# Side-chain swaps in a minibinder against a PaaI family thioesterase

The binder covered a surface made up of the target's N-terminal helix, the loop following it, part of a later helix and the C-terminal tail. The target was a PaaI family thioesterase from Cytophagales, and the binder was a helical miniprotein of 94 residues.

Target sequence: MANPIVEFLNTQIGNTIENTPSEVSNWLKGKLISAELGKISVSFKVRKEMMNPAGVLHGGMASLIADDMMGLCLFTLNKEHFYTSVNLTIDFLKPAFLDDEIVAETEVIKDGRKITHCVCKLKRDDVVIAYSTSNLMATSKTNSFSQ

Starting binder: SKKKIKKKKLDKLSDKLSDLLKKAVKGSSDSEKKAAKKAIEMLKKAKNLEELSSVASVVRYFFPGPFEKSGSSLFKELKEAFKEIKKLVKEENQ

This is the structural model for those sequences.
């Protein structure tokens, strides 16, 4: 088997992402649409608690989705160490509303020696509503149960 | 022979991880049990320790909740299995 992470994710297409070590990821209730090496697509329903007072998806929630999905996307690279975000940049291009289905399309653009660069596009009905980038760097913490 | 000893260690660890995961999800939802069955199939298909280590990452990432809920004994056994796999993979790379 060439990539067990991707192989497992492909058995989970259509299922909600849950029971991960990240309580935030579990709270988001993303539904897996597709997964391959360095590229994933996950859908999210805009819920009432994700709205700002103006009745649109809170920018902080869009940022959280993008950041969380970049972490999952890195996991498909099957790296030995956990990664942490060095930065997160997001452009809010169009509003999203209650009960909208938002698809996060996330891709590793460059897997460099020190820095991995990712992009996440949030889409509604195939129209980009937010565009995000991040650089991520390996930590000393291993991707194991060793504490 | 060396090759037979490696095969026996691989099978033992694969079976142990599979058994631990099956026990951990015993009280879980049907969806989670189905996911665990897929992970167990992958554990049993691992052809070497490096593949087994990669599939073990699936267990660690997607099933920590069931192990935490199942009690300290089962979770401790899982941690020990991961440590042994990590050690053996390191030994192969030397």
């Amino acid at each position: 088997m060439a990539n067990p992470i991707v192989e497992f994710l492909n058995t989970q297409i259509g299922n909600t992402i849950e029971n991960t070590p990240s309580e935030v990821s579990n709270w988001l209730k993303g539904k897996l649409i597709s997964a391959e090496l360095g590229k994933i697509s996950v859908s999210f329903k805009v819920r009432k608690e994700m709205m700002n007072p103006a009745g649109v998806l809170h920018g902080g929630m869009a940022s959280l989705i993008a950041d969380d999905m970049m972490g999952l996307c890195l996991f498909t690279l099957n790296k030995e160490h956990f990664y942490t975000s060095v930065n997160l940049t997001i452009d809010f291009l169009k509003p999203a509303f209650l009960d909208d289905e938002i698809v996060a399309e996330t891709e590793v653009i460059k897997d460099g020696r020190k820095i991995t660069h990712c992009v996440c596009k949030l889409k509604r009905d195939d129209v980009v509503i937010a565009y995000s980038t991040s650089n991520l760097m390996a930590t000393s913490k291993t991707n194991s149960f060793s504490q | 022979s060396k090759k037979k000893i490696k095969k026996k260690k691989l099978d033992k660890l694969s079976d142990k991880l599979s058994d631990l995961l099956k026990k951990a999800v015993k009280g879980s939802s049907d969806s989670e049990k189905k996911a665990a069955k897929k992970a167990i199939e992958m554990l049993k298909k691992a052809k070497n320790l490096e593949e087994l280590s990669s599939v073990a990452s699936v267990v660690r990432y997607f099933f920590p909740g069931p192990f935490e809920k199942s009690g300290s004994s089962l979770f401790k056994e899982l941690k020990e299995a991961f440590k042994e796999i990590k050690k053996l993979v390191k030994e192969e790379n030397q």

Structures and outcomes alike were computed rather than measured, each effect resting on a model's assessment of the predicted interface. Each mutant was made from the running best, initially the starting binder, and compared with it.

## 1. M42I+Y61M+K86V

This mutant was predicted to lose affinity and was set aside. In binder helix 2, Ile42 kept target Pro4 and Phe8 but lost methionine's reach to Met1 and Glu7. In helix 3, Met61 gave up target Pro21 and picked up Ile17, Leu72 and backbone hydrogen bonds to Glu18 and Asn19. Binder Val86 made no lasting contact. The whole binder shifted, obscuring each swap's share.

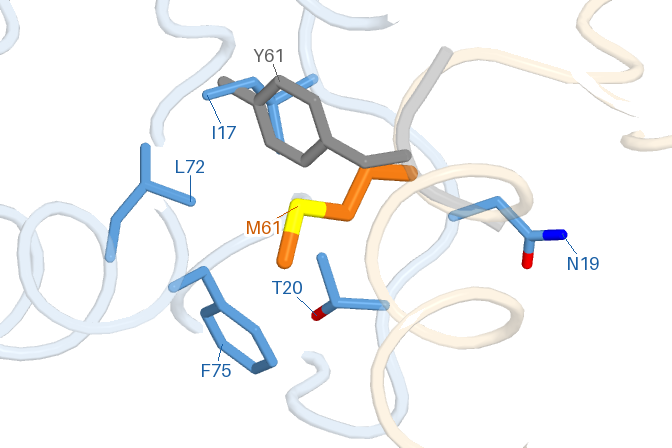
Y61M near target Ile17, Thr20, Leu72 and Phe75, with the old binder overlaid on the new pose (old side chain gray, new orange, target blue). The close-ups each come from a single predicted structure, whose polar contacts are dashed; the text goes by what most predictions agree on, which may be fewer bonds.

## 2. K45Q+V55I+F62M

In the model, this form performed worse than the running best. Binder Phe62 had lain against target Phe8, Leu9 and Phe75, whereas methionine reached only Phe8, suggesting that the ring filled this hydrophobic patch better. Binder Ile55 kept valine's partners, and Gln45 lost only a marginal contact.

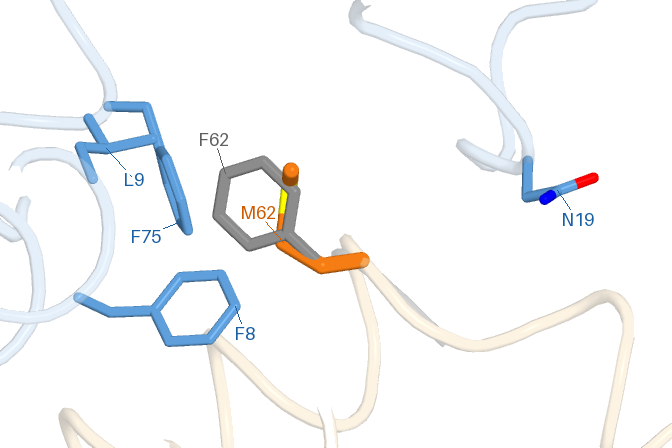
F62M beside target Phe8, Leu9 and Phe75.

## 3. M42L+A46H+P66L+K79A

Computed binding strength seemed far lower than for the running best. Binder Met42 had covered the target's N-terminal helix, Ala46 and Pro66 had grazed target Met1 and Asn19, and Lys79 had rested on target Phe145. The mutant could not be placed reliably, leaving no new contacts to explain the loss.

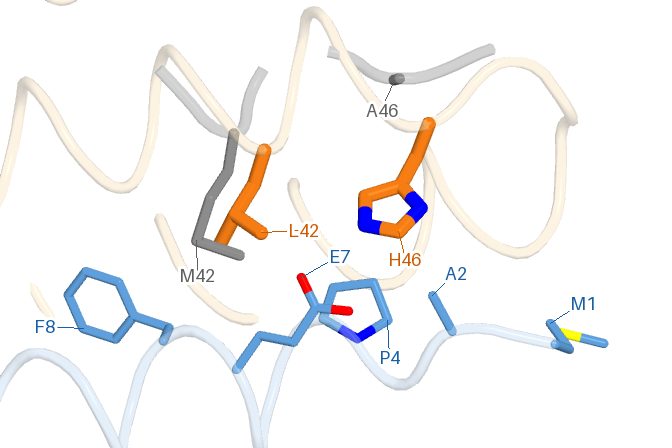
M42L+A46H with target Met1, Pro4, Glu7 and Phe8.

## 4. E32S+R60Y

These swaps spared predicted affinity but were not retained. Binder Ser32 preserved glutamate's hydrogen bond to target Asn19. Tyr60 stayed against Ser144 and Phe145 in the target's tail but lost arginine's bond to the Asn143 backbone. A new salt bridge from binder Lys45 to target Glu7 may have compensated.

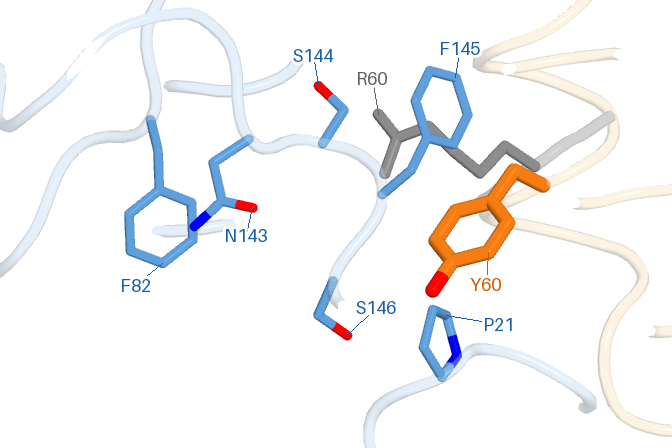
R60Y beside target Asn143, Ser144 and Phe145.

## 5. S31K+S57K

The computed binding verdict was an improvement, and both swaps were carried forward. Ser57, in binder helix 3, had scarcely reached the target, whereas the longer lysine hydrogen-bonded to target Asn78 and the Lys79 backbone. Binder Lys31 only brushed target Asn15 and Glu18, making Lys57 the likelier contributor, although neither was tested alone.

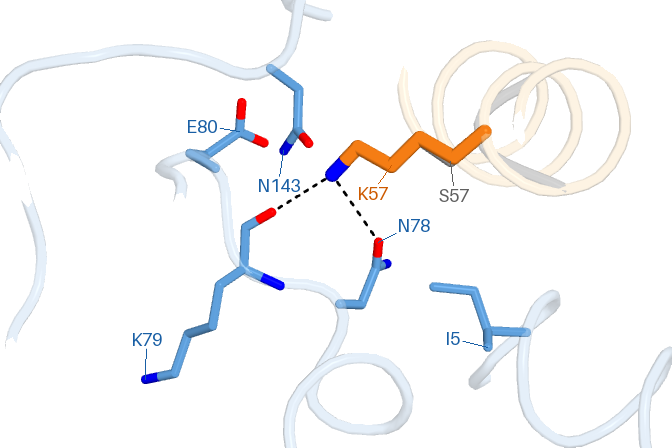
S57K beside target Asn78 and Lys79.

## 6. K38A+S54A+V55I

This mutant was predicted to gain affinity and became the running best. Binder Ala38 still touched target Thr11, Ala54 kept target Pro4 while giving up a hydrogen bond to Asn78, and Ile55 remained on target Met1 and Pro4. A less polar face may have suited this largely hydrophobic helix. Binder Lys31 also gained a salt bridge to target Glu18.

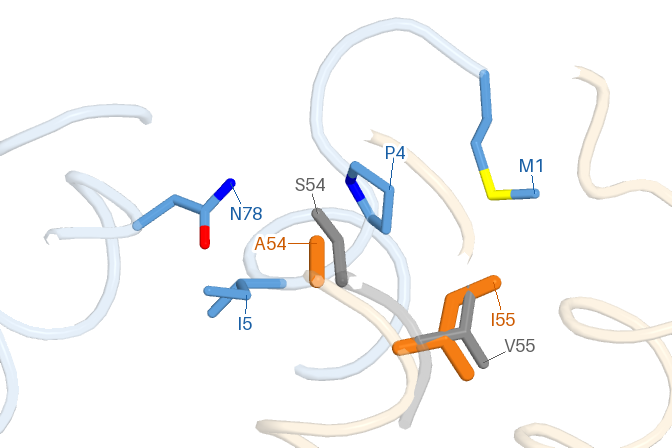
S54A+V55I near target Met1, Pro4 and Asn78.

## 7. E32F+E50R+F75V+F82Y

The modelled form performed on a par with the running best, which stayed in place. Binder Phe32 traded a hydrogen bond to target Asn19 for packing against Glu18 and Asn19, apparently an even exchange. In binder helix 4, Tyr82 lost contact with target Phe145. Neither Arg50 nor Val75 engaged the target.

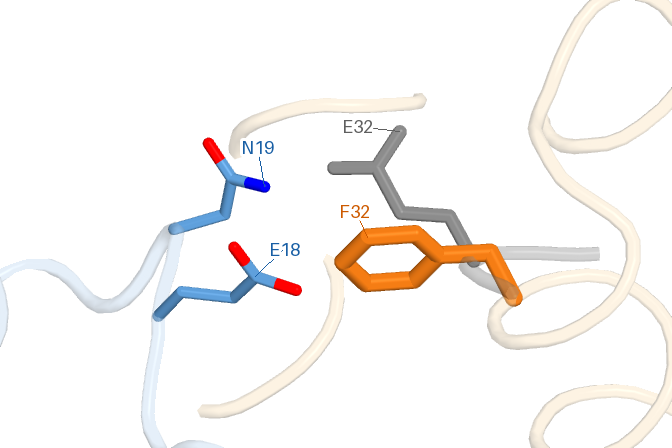
E32F beside target Glu18 and Asn19.

## 8. A46L+K57N

Predicted binding strength fell far below that of the running best. The shorter binder Asn57 lost both of lysine's hydrogen bonds, to target Asn78 and Lys79, and lay against Phe145 instead. Binder Leu46, in a loop, only skimmed target Met1, as alanine had. The missing bonds offered a plausible cause, though bulk in the loop could also have mattered.

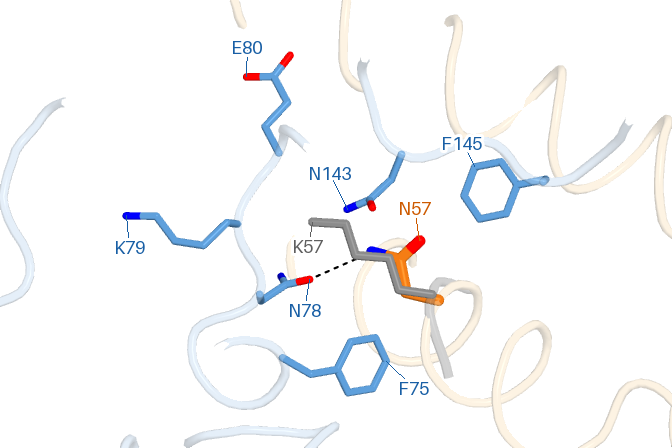
K57N with target Asn78, Lys79 and Phe145.

## 9. I55L+R60A+F82E

These swaps compromised predicted affinity. Binder Leu55 and Ala60 kept their predecessors' partners, but position 82 moved from target Phe145 to Ser144. A carboxylate was probably a poor neighbour for that aromatic ring.

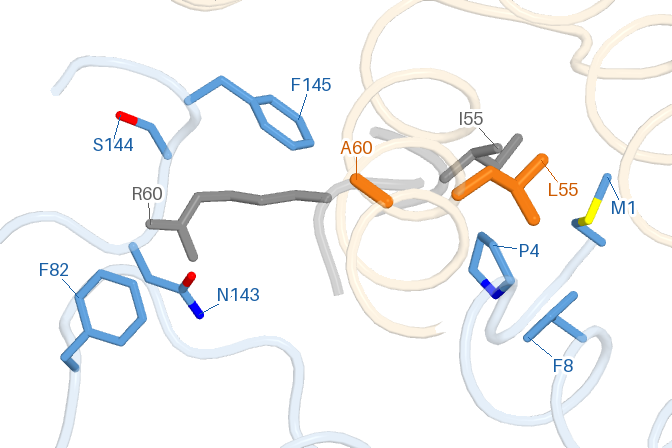
I55L+R60A with target Met1, Pro4 and Phe145.

## 10. G27N+E32Q+R60A+F82R

Computed binding held steady, and the running best was unchanged. Binder Arg82 replaced packing on target Phe145 with a hydrogen bond to its backbone, while Ala60 made only glancing contacts. Binder Gln32 touched target Asn19 without the former hydrogen bond, and Asn27 stayed clear. Tolerance of R60A here pointed toward F82E as the liability in mutant 9.

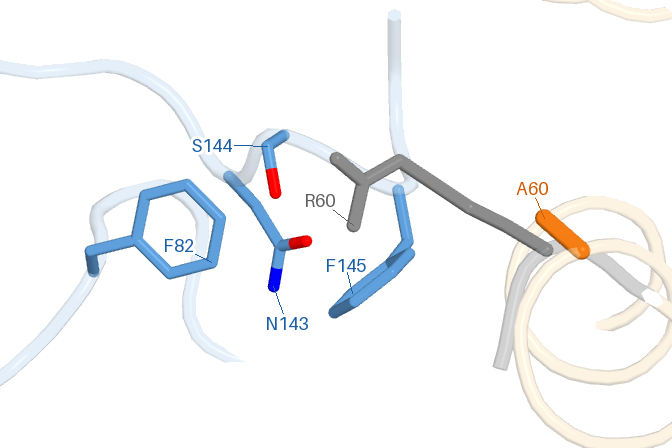
R60A near target Asn143, Ser144 and Phe145.

## 11. M42W+A46Y+F62L

This mutant was predicted to suffer a large loss of affinity. Binder Met42 and Phe62 had both pressed against target Phe8, and after the swaps no dependable complex emerged. Crowding by tryptophan or tyrosine and the loss of the Phe62 ring were all possible causes.

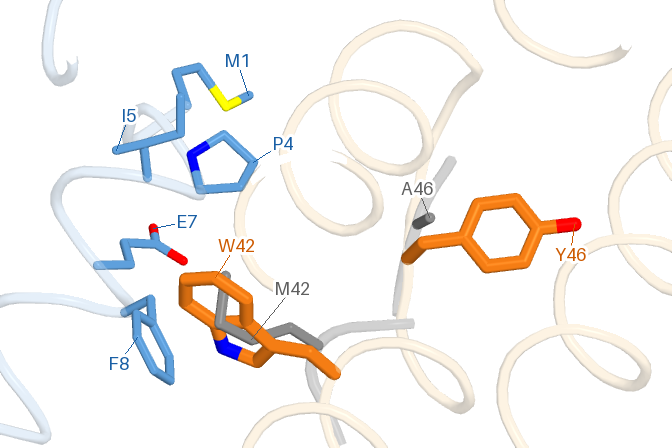
M42W+A46Y with target Met1, Pro4, Glu7 and Phe8.

## 12. A38H+M42L+V58I

This form roughly matched the running best in the model and was not kept. Binder His38 added contact with target Phe8, and Ile58 picked up target Pro4 as Leu42 released it. These modest aliphatic changes appeared merely to redistribute packing, making M42L a less likely cause of the loss in mutant 3.

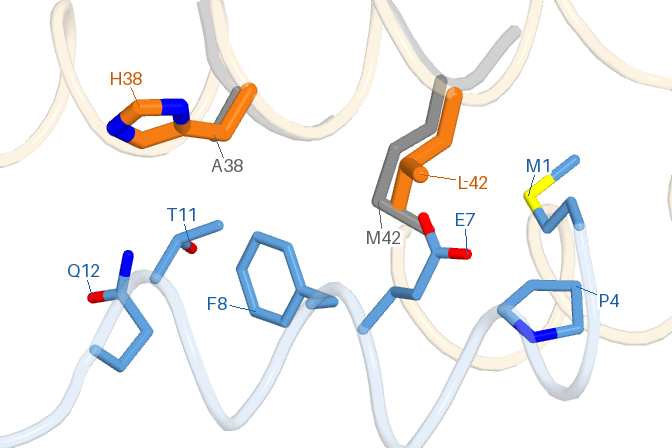
A38H+M42L beside target Pro4, Phe8 and Thr11.

## 13. I55L+R60G+P64Y+F75M

Modelled binding strength was higher than for the running best, and all four swaps were carried forward. Binder Tyr64 kept proline's packing on target Thr20 and Pro21, and both it and binder Gly65 formed backbone-to-backbone hydrogen bonds with target Asn19. Proline lacks an amide hydrogen and restricts the chain, so its removal plausibly allowed this pairing, although the swap was not isolated. Binder Leu55 retained target Met1 and Pro4, while Gly60 and Met75 only grazed target Phe145.

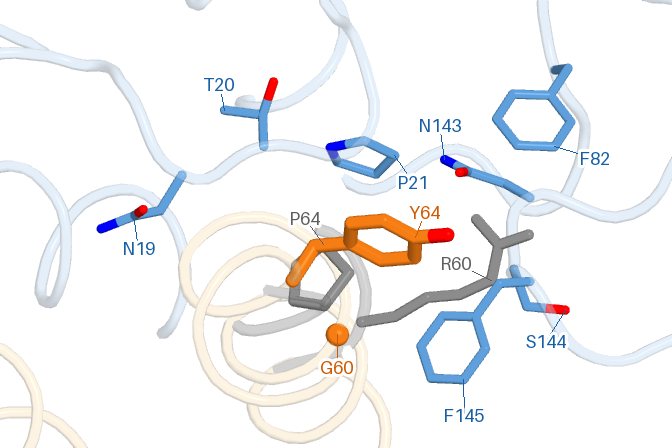
R60G+P64Y with target Asn19, Thr20, Pro21 and Phe145.

## 14. V58F+G65H

These swaps weakened predicted affinity. Binder Phe58 contacted target Ile5 and Phe8, as valine had, and His65 kept its backbone bond while adding a hydrogen bond to target Glu23. However, binder Ala38 lost target Thr11 and Met42 lost target Pro4, suggesting that the larger ring disturbed the seating of binder helix 2.

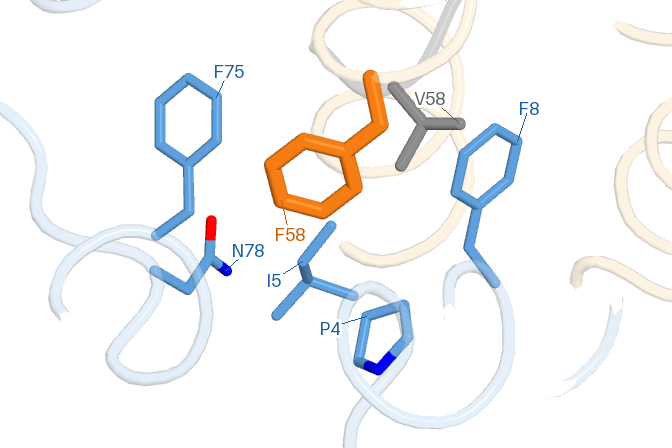
V58F beside target Pro4, Ile5 and Phe8.

## 15. M42F+V58F+P66V+K83L

The computed binding verdict was much worse. Binder Phe42 exchanged target Pro4 for Thr11, and Phe58 extended to target Phe75. Binder Val66 loosened contact with target Asn19, and Leu83 hardly reached the tail. Two added rings around target Phe8 may have overfilled an already snug site.

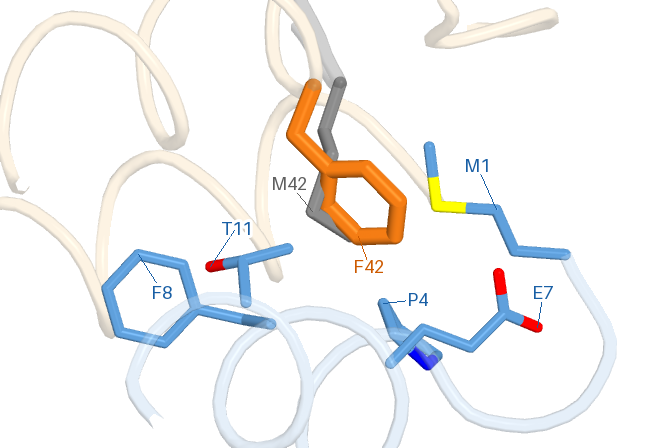
M42F with target Pro4, Phe8 and Thr11.

## 16. F62D+Y64L

This mutant was expected to bind far more weakly, and the model found no convincing placement for it. Binder Phe62 had nestled among target Phe8, Leu9, Leu72 and Phe75, where burying a charged aspartate would presumably be costly. Replacing binder Tyr64, which had covered target Thr20 and Pro21, may have added to the loss.

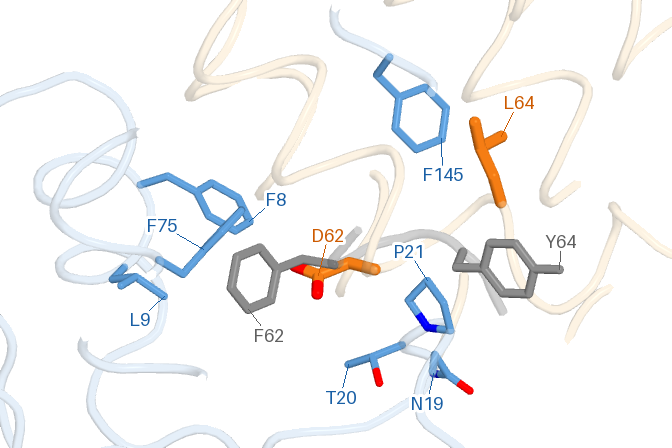
F62D+Y64L with target Phe8, Leu9, Thr20, Pro21 and Phe75.

## The resulting design and the target's preferences

Mutant 13 was the best overall, with predicted binding far better than at the start. It carried S31K+K38A+S54A+V55L+S57K+R60G+P64Y+F75M.

Final binder: SKKKIKKKKLDKLSDKLSDLLKKAVKGSSDKEKKAAKAAIEMLKKAKNLEELSALAKVVGYFFYGPFEKSGSSLMKELKEAFKEIKKLVKEENQ

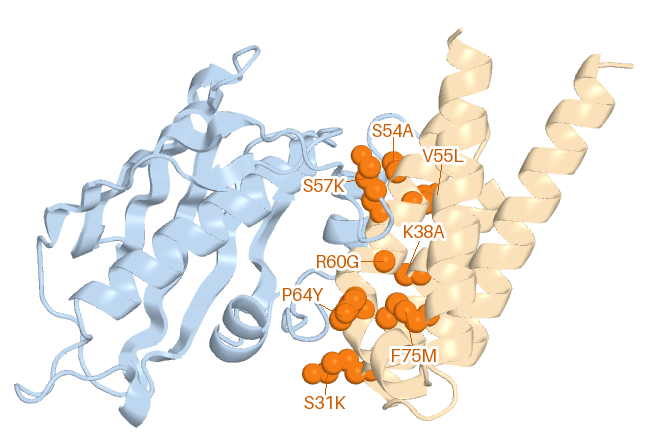
The final complex, with the target pale blue, the binder pale orange and side chains that differ from the start as orange spheres.

The predictions favored a closely fitted hydrophobic face against the target's N-terminal helix and Phe75. On the binder, this meant aromatic rings at 61 to 63, medium aliphatic side chains at 42, 55 and 58, and alanines at 38, 39 and 54. At the edges, they favored a long hydrogen-bond donor at binder position 57 to reach target Asn78 and Lys79, and a backbone at 64 and 65 free to pair with target Asn19. Binder positions 32, 60 and 75 accepted varied chemistry.

The predictions disfavored replacing binder Phe62, shortening Lys57, placing rings at 42 or 58, enlarging Ala46 and putting glutamate at 82. Because every mutant combined several swaps, these preferences remained inferences.